Engineer: How does a small helical protein hold on to a long strip of hydrophobic side chains bordered by acidic ones? That is the problem posed by this site on RPAC2, a subunit of DNA-directed RNA polymerases I and III, here from Endopterygota.

The target sequence is: MGALAEVAGDENNGEGSRTFVFQDEGHTLGNALKTIISRYPDVDFCGYTIPHPTENKLHFRIQSSQGRAIDILKRGLEDLEKICDHTIDTFEKEVKQFKVPVT

The starting minibinder is: SNMSFDELKSRIKAAIDFLKNNPRLKKEFPDDKEFQEKRDEAIKKLEDLLKEIDKAEKKGKKKASYDLLVKFVPPLEFIIILLKEKRKKLN

Modelled complex:
Amino acid sequence: MGALAEVAGDENNGEGSRTFVFQDEGHTLGNALKTIISRYPDVDFCGYTIPHPTENKLHFRIQSSQGRAIDILKRGLEDLEKICDHTIDTFEKEVKQFKVPVT
Amino acid sequence: SNMSFDELKSRIKAAIDFLKNNPRLKKEFPDDKEFQEKRDEAIKKLEDLLKEIDKAEKKGKKKASYDLLVKFVPPLEFIIILLKEKRKKLN
Repeated sequence: MGALAEVAGDENNGEGSRTFVFQDEGHTLGNALKTIISRYPDVDFCGYTIPHPTENKLHFRIQSSQGRAIDILKRGLEDLEKICDHTIDTFEKEVKQFKVPVT
Repeated sequence: SNMSFDELKSRIKAAIDFLKNNPRLKKEFPDDKEFQEKRDEAIKKLEDLLKEIDKAEKKGKKKASYDLLVKFVPPLEFIIILLKEKRKKLN
């Protein structure tokens, strides 16, 4: 995880609630990851901020009563990668089908 | 993500080449200005992404950030939908 730098454990909720800091990430990752993680049944809250837009830092927060926030984040990143890979594969399949003439 | 910059660039360049040069796209939609505008928009986003990848390589990074991977998805999803609709009409 090249850009992940920080875990904030000041919530007194053990490992279930954390804020993570990503270097060199912005709204694109923030929105996509929030959309994915917010749908998990064991996630109570997920959101992000960019406190200083000029510093290219993404603050991403996960709150869960049922699991560790770091594990939820790792699954979210894996699912994001799967979605990206699936989209690329689907595009390449559609290109092949589009090249086939229809009379 | 395990996709190298070389793999990602190769796939982006192939997508741009398809959108710019595919003979069927040139023939099938000569008067569809909405399609042409959306195609040109997708091409621009993909070309801008190539520039971002080049910048990351100059900084010594060896693989795509999540932000770069996610930026690739919306133009491809748009094209997928458009191609499916156009193929359906041709059949």

Analyst: Every structure and binding outcome here is computed rather than measured. The binder lays its fourth helix along the target's Cys84, Ile88 and Phe91, while its first two helices help surround the target's Phe98. Polar groups meet the acidic border.

Engineer: What happens with S1E/L25V, at the binder's N-terminus and in its second helix?

Analyst: The pair is predicted to destabilize the complex greatly, so the starting design stays. Originally, Ser1 makes a backbone hydrogen bond to the target's Glu81, and Leu25 rests against its Phe98. The candidate has no reliable modelled position. Repulsion between glutamates or valine's shorter reach could be responsible, but their effects cannot be separated.

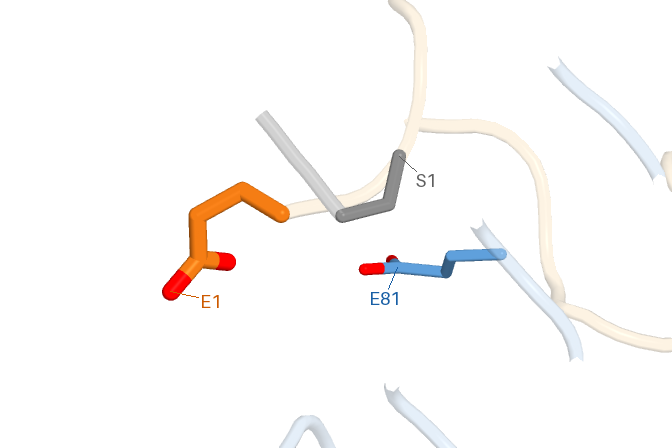
S1E is shown beside the target's Glu81, with the old side chain gray, the new one orange and target residues blue. Dashes in these pictures mark polar contacts in a single prediction; the text follows the consensus of the predictions, so the two can differ.

Engineer: And V73I, in the fourth helix?

Analyst: Predicted stability is about the same, and valine stays. Both side chains touch the target's Cys84 and Thr87, so the extra carbon finds no new partner. Elsewhere, the binder's Ser1 loses its hydrogen bond.

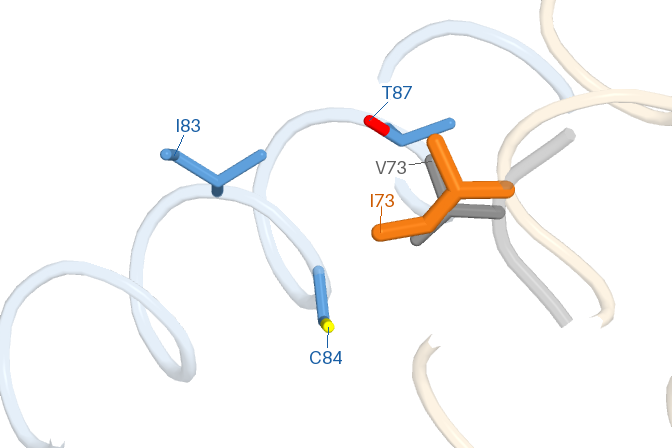
V73I is shown with the target's Ile83, Cys84 and Thr87.

Engineer: What about L76V, one turn further along?

Analyst: It is predicted to destabilize the complex and is dropped. Leucine lies against the target's Ile88 and Phe91; valine keeps Phe91 but trades Ile88 for Thr87. The binder's Leu83 also loses the target's Glu94. Leucine's longer reach probably suits this hydrophobic patch better.

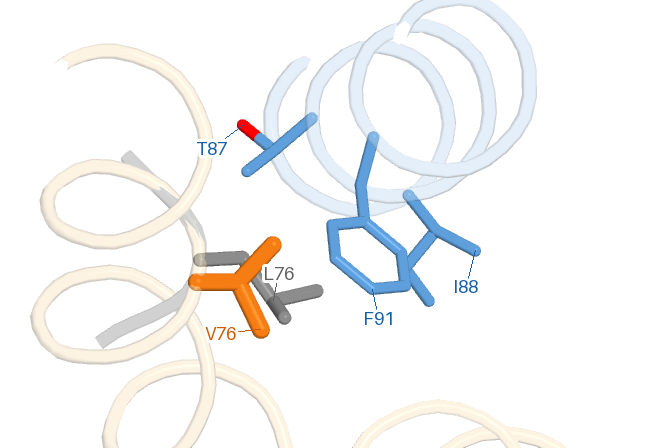
L76V is shown with the target's Thr87, Ile88 and Phe91.

Engineer: How does R24W fare, in the second helix?

Analyst: This is also predicted to destabilize the complex, so arginine remains. Arg24 leans on the target's Phe98 and hydrogen bonds to the backbone of that residue and Val100. With tryptophan, the binder cannot be placed with confidence. A rigid ring may be a poor replacement for a flexible, charged hydrogen bond donor.

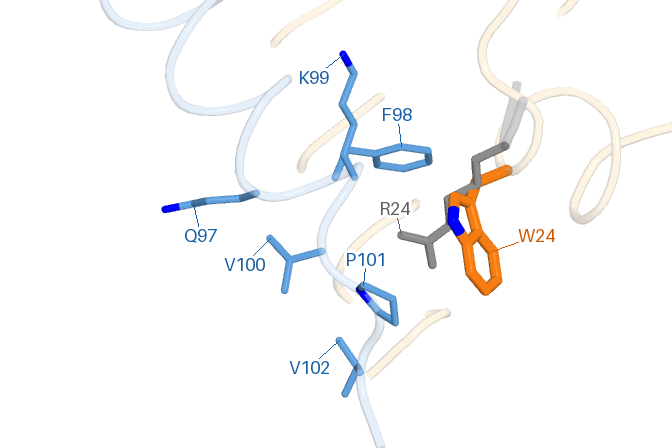
R24W is shown beside the target's stretch from Gln97 to Val102.

Engineer: What does L69I do, early in the fourth helix?

Analyst: It makes little difference to predicted stability and is not kept. Either isomer covers the target's Cys84. The binder's Val70 and Leu83 lose touch with the target's Ala32 and Glu94, respectively, at no evident cost.

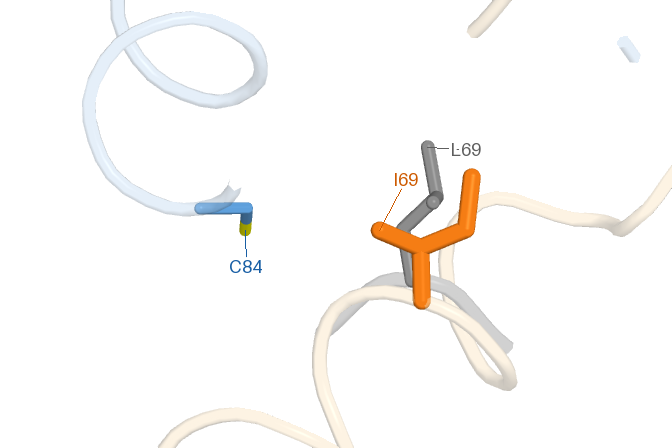
L69I is shown with the target's Cys84.

Engineer: And P74F, within that helix?

Analyst: It is predicted to stabilize the complex, giving a new best design so far. Neither residue touches the target consistently. Elsewhere, the binder's Val73 gains the target's Ile88 and Leu83 gains its Phe91, while the binder's Arg24 and Arg87 each lose a hydrogen bond. Proline lacks the backbone hydrogen that a helix uses, so its removal may help seat the binding face.

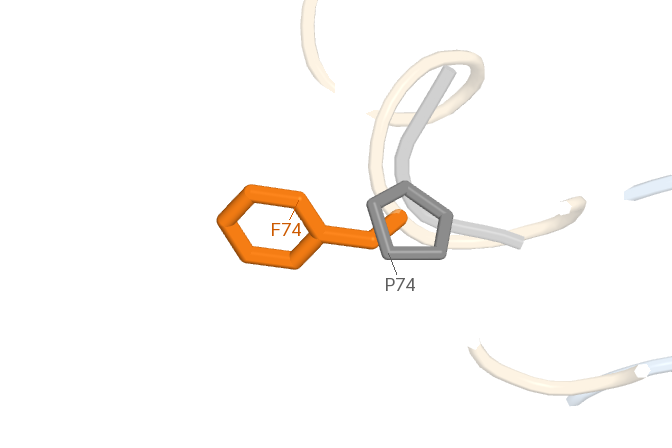
P74F is shown with no target residue close enough to draw.

Engineer: With Phe74 in place, what about P30K, in the loop after the second helix?

Analyst: The modelled complex is about as stable as before, so Pro30 stays. Neither residue has a lasting target contact. The binder's Arg11 gains a salt bridge to the target's Asp89 and Glu28 reaches its Phe98, while Leu83 lets go of its Phe91. These shifts bring no net benefit.

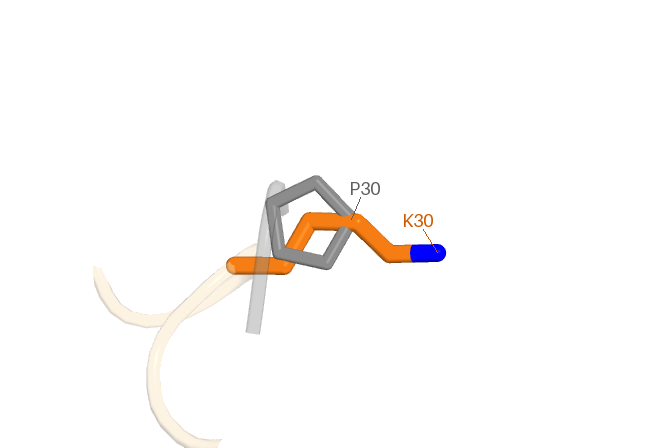
P30K is shown, with the target too distant to appear.

Engineer: How about L25F/L83F, in the second and fourth helices?

Analyst: Together they are predicted to destabilize the complex severely, and both leucines stay. Each leucine touches the target's Phe98, and Leu83 also meets its Phe91 and Glu94. No trustworthy arrangement emerges for the candidate. Two larger rings might crowd Phe98, though either alone could be responsible.

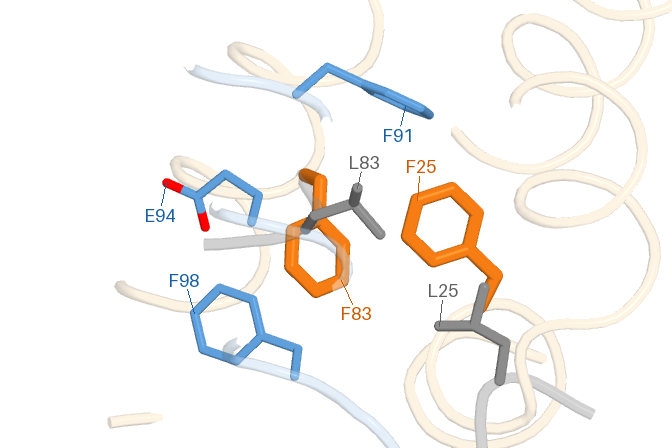
L25F/L83F is shown with the target's Phe91, Glu94 and Phe98.

Engineer: What comes of I53V, in the third helix?

Analyst: It is predicted to stabilize the complex and joins P74F in the best design so far. Neither side chain engages the target steadily. The binder's Glu77 picks up the target's Thr87, while Tyr66 loses its Met1. Those contacts do not clearly explain the gain; altered packing within the binder is one possibility.

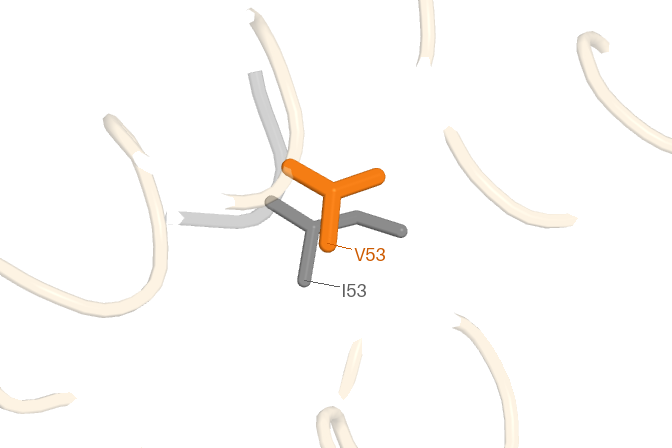
I53V is shown without any target residue nearby.

Engineer: And K61Y/L76W, in the loop before the fourth helix and in the helix itself?

Analyst: This candidate is predicted to destabilize the complex greatly and is set aside. Lys61's salt bridge to the target's Asp24 gives way to a hydrogen bond and packing from tyrosine. Trp76 keeps the target's Phe91 but loses its Ile88. Among other shifts, the binder's Phe18 replaces Ala15 against Phe91, and its Asn22 and Tyr66 lose hydrogen bonds. Lost charge pairing, excess bulk or both may be the cause.

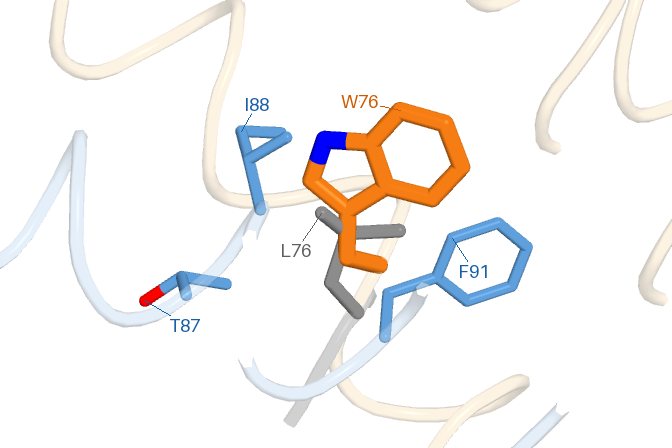
L76W is shown with the target's Thr87, Ile88 and Phe91.

Engineer: What about A64T, in that same loop?

Analyst: Predicted stability holds level, and alanine is retained. Neither residue has a persistent partner on the target, so the added hydroxyl appears to offer the interface nothing.

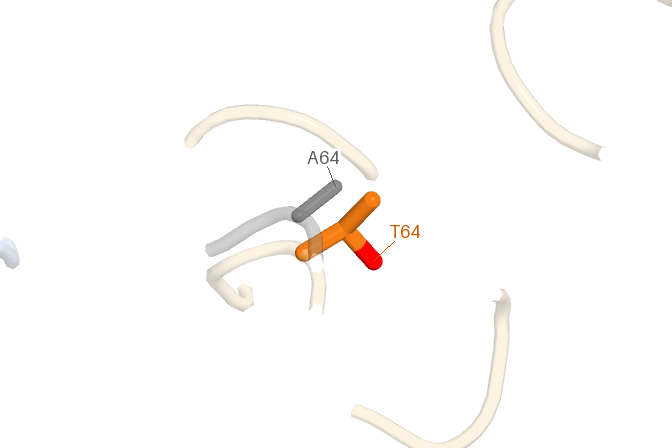
A64T is shown with no target residue in drawing range.

Engineer: How does P75I/K89E do, in the middle and at the end of the fourth helix?

Analyst: The pair is predicted to stabilize the complex, and both substitutions carry forward. Neither position holds a target contact before or after. The binder's Tyr66 gains the target's Leu80, while Val73 loses its Ile88, and Glu77 and Ile80 lose its Thr87. That hardly explains the result. Removing another proline may regularize the helix, but the charge reversal could matter too.

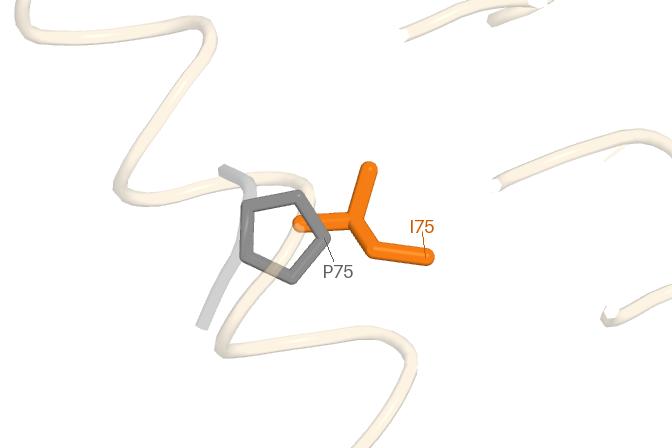
P75I is shown with no target residue near enough to include.

Engineer: Back at the binder's Val73, what does V73A do?

Analyst: It is roughly neutral for predicted stability, so valine stays. Alanine still reaches the target's Cys84 and Thr87. The binder's Asn2 and Glu77 gain hydrogen bonds to the target's Glu81 and Thr87, respectively, while Tyr66 loses its Leu80. Taken with V73I, this suggests some freedom in size here.

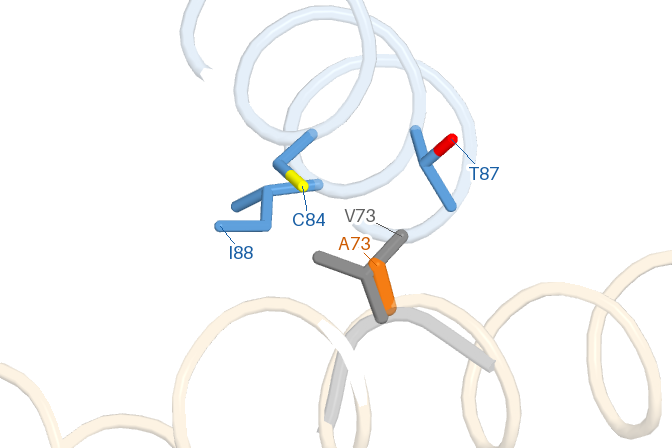
V73A is shown with the target's Cys84, Thr87 and Ile88.

Engineer: And F74K/I80N, both in the fourth helix?

Analyst: Computed stability hardly moves, and neither is adopted. Phe74 only grazes the target's Thr28 in the best design so far, and lysine finds no regular partner. Asn80 keeps isoleucine's contacts with the target's Thr90 and Phe91 and adds hydrogen bonds to the backbone of its Thr87 and Phe91. The substitutions could offset each other, but the result fits the idea that P74F helps mainly by removing proline.

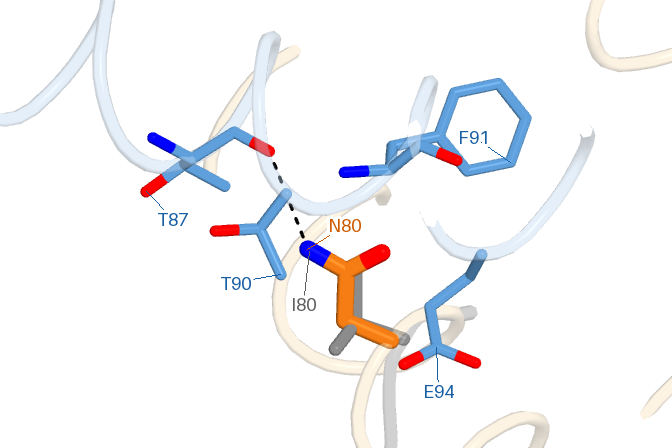
I80N is shown with the target's Thr87, Thr90, Phe91 and Glu94.

Engineer: What about N2A, near the binder's N-terminus?

Analyst: The prediction is essentially unchanged, so Asn2 remains. It rests against the target's Glu81 and makes a backbone hydrogen bond to it. Alanine does neither, but the binder's Ser1 takes over that bond, which may compensate.

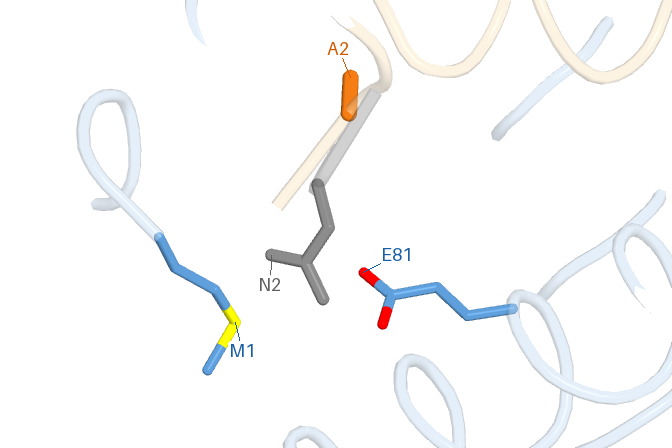
N2A is shown with the target's Met1 and Glu81.

Engineer: And R24K, in the second helix?

Analyst: The complex is predicted to be about equally stable, and arginine is kept. Both residues lie against the target's Phe98, while the hydrogen bond to the target backbone moves from Gln97 to Val100. The binder's Lys86 also reaches Phe98. Unlike tryptophan, lysine preserves a flexible, positive donor, which may be what matters.

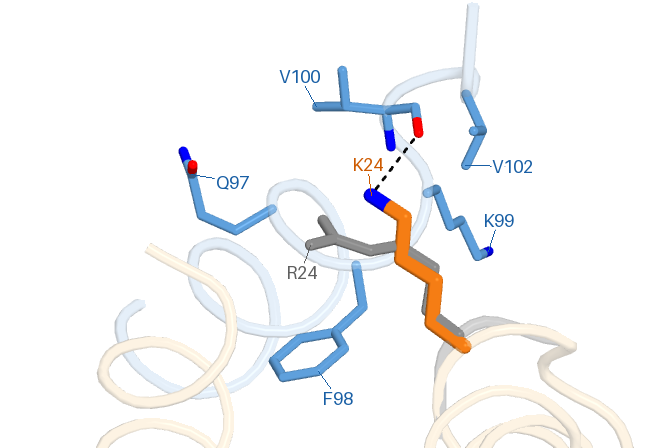
R24K is shown with the target's Gln97, Phe98 and Val100.

Engineer: Which design is best overall?

Analyst: The one carrying I53V/P74F/P75I/K89E, which together are predicted to stabilize the complex greatly relative to the start. Its interface is modelled with confidence, though none of the substituted residues is a steady part of it.

Its sequence is: SNMSFDELKSRIKAAIDFLKNNPRLKKEFPDDKEFQEKRDEAIKKLEDLLKEVDKAEKKGKKKASYDLLVKFVFILEFIIILLKEKRKELN

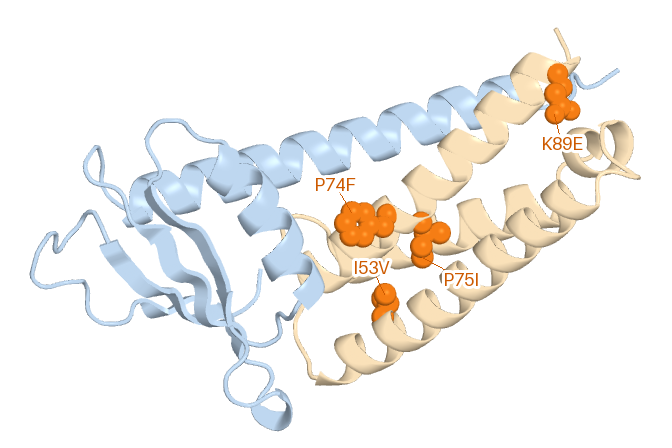
The whole final complex is shown with the target pale blue, the binder pale orange and the side chains that differ from the start as orange spheres.

Engineer: So what does this target want from a binder?

Analyst: The predictions favor a continuous hydrophobic face. The binder's Tyr66 and Val70 cover the region around the target's Thr28, Leu29 and Leu80. Binder residues Phe72, Leu76, Ile79 and Ile80 line the target's Ile88 and Phe91, and binder residues Phe18, Leu25 and Leu83 enclose its Phe98. At the border, they favor positive side chains: the binder's Arg11, Lys61 and Arg87 pair with the target's Glu92, Asp24 and Glu94, respectively, and arginine or lysine at binder position 24 reaches the target backbone.

Within the binder, the predictions favor leucine at 76, valine at 53 and a fourth helix without prolines, while position 73 accepts alanine, valine or isoleucine. They disfavor valine at 76 and tryptophan at 24. Resizing Leu25, enlarging Leu76 or Leu83, removing Lys61's charge and placing glutamate at position 1 also look risky, although that evidence comes only from paired substitutions.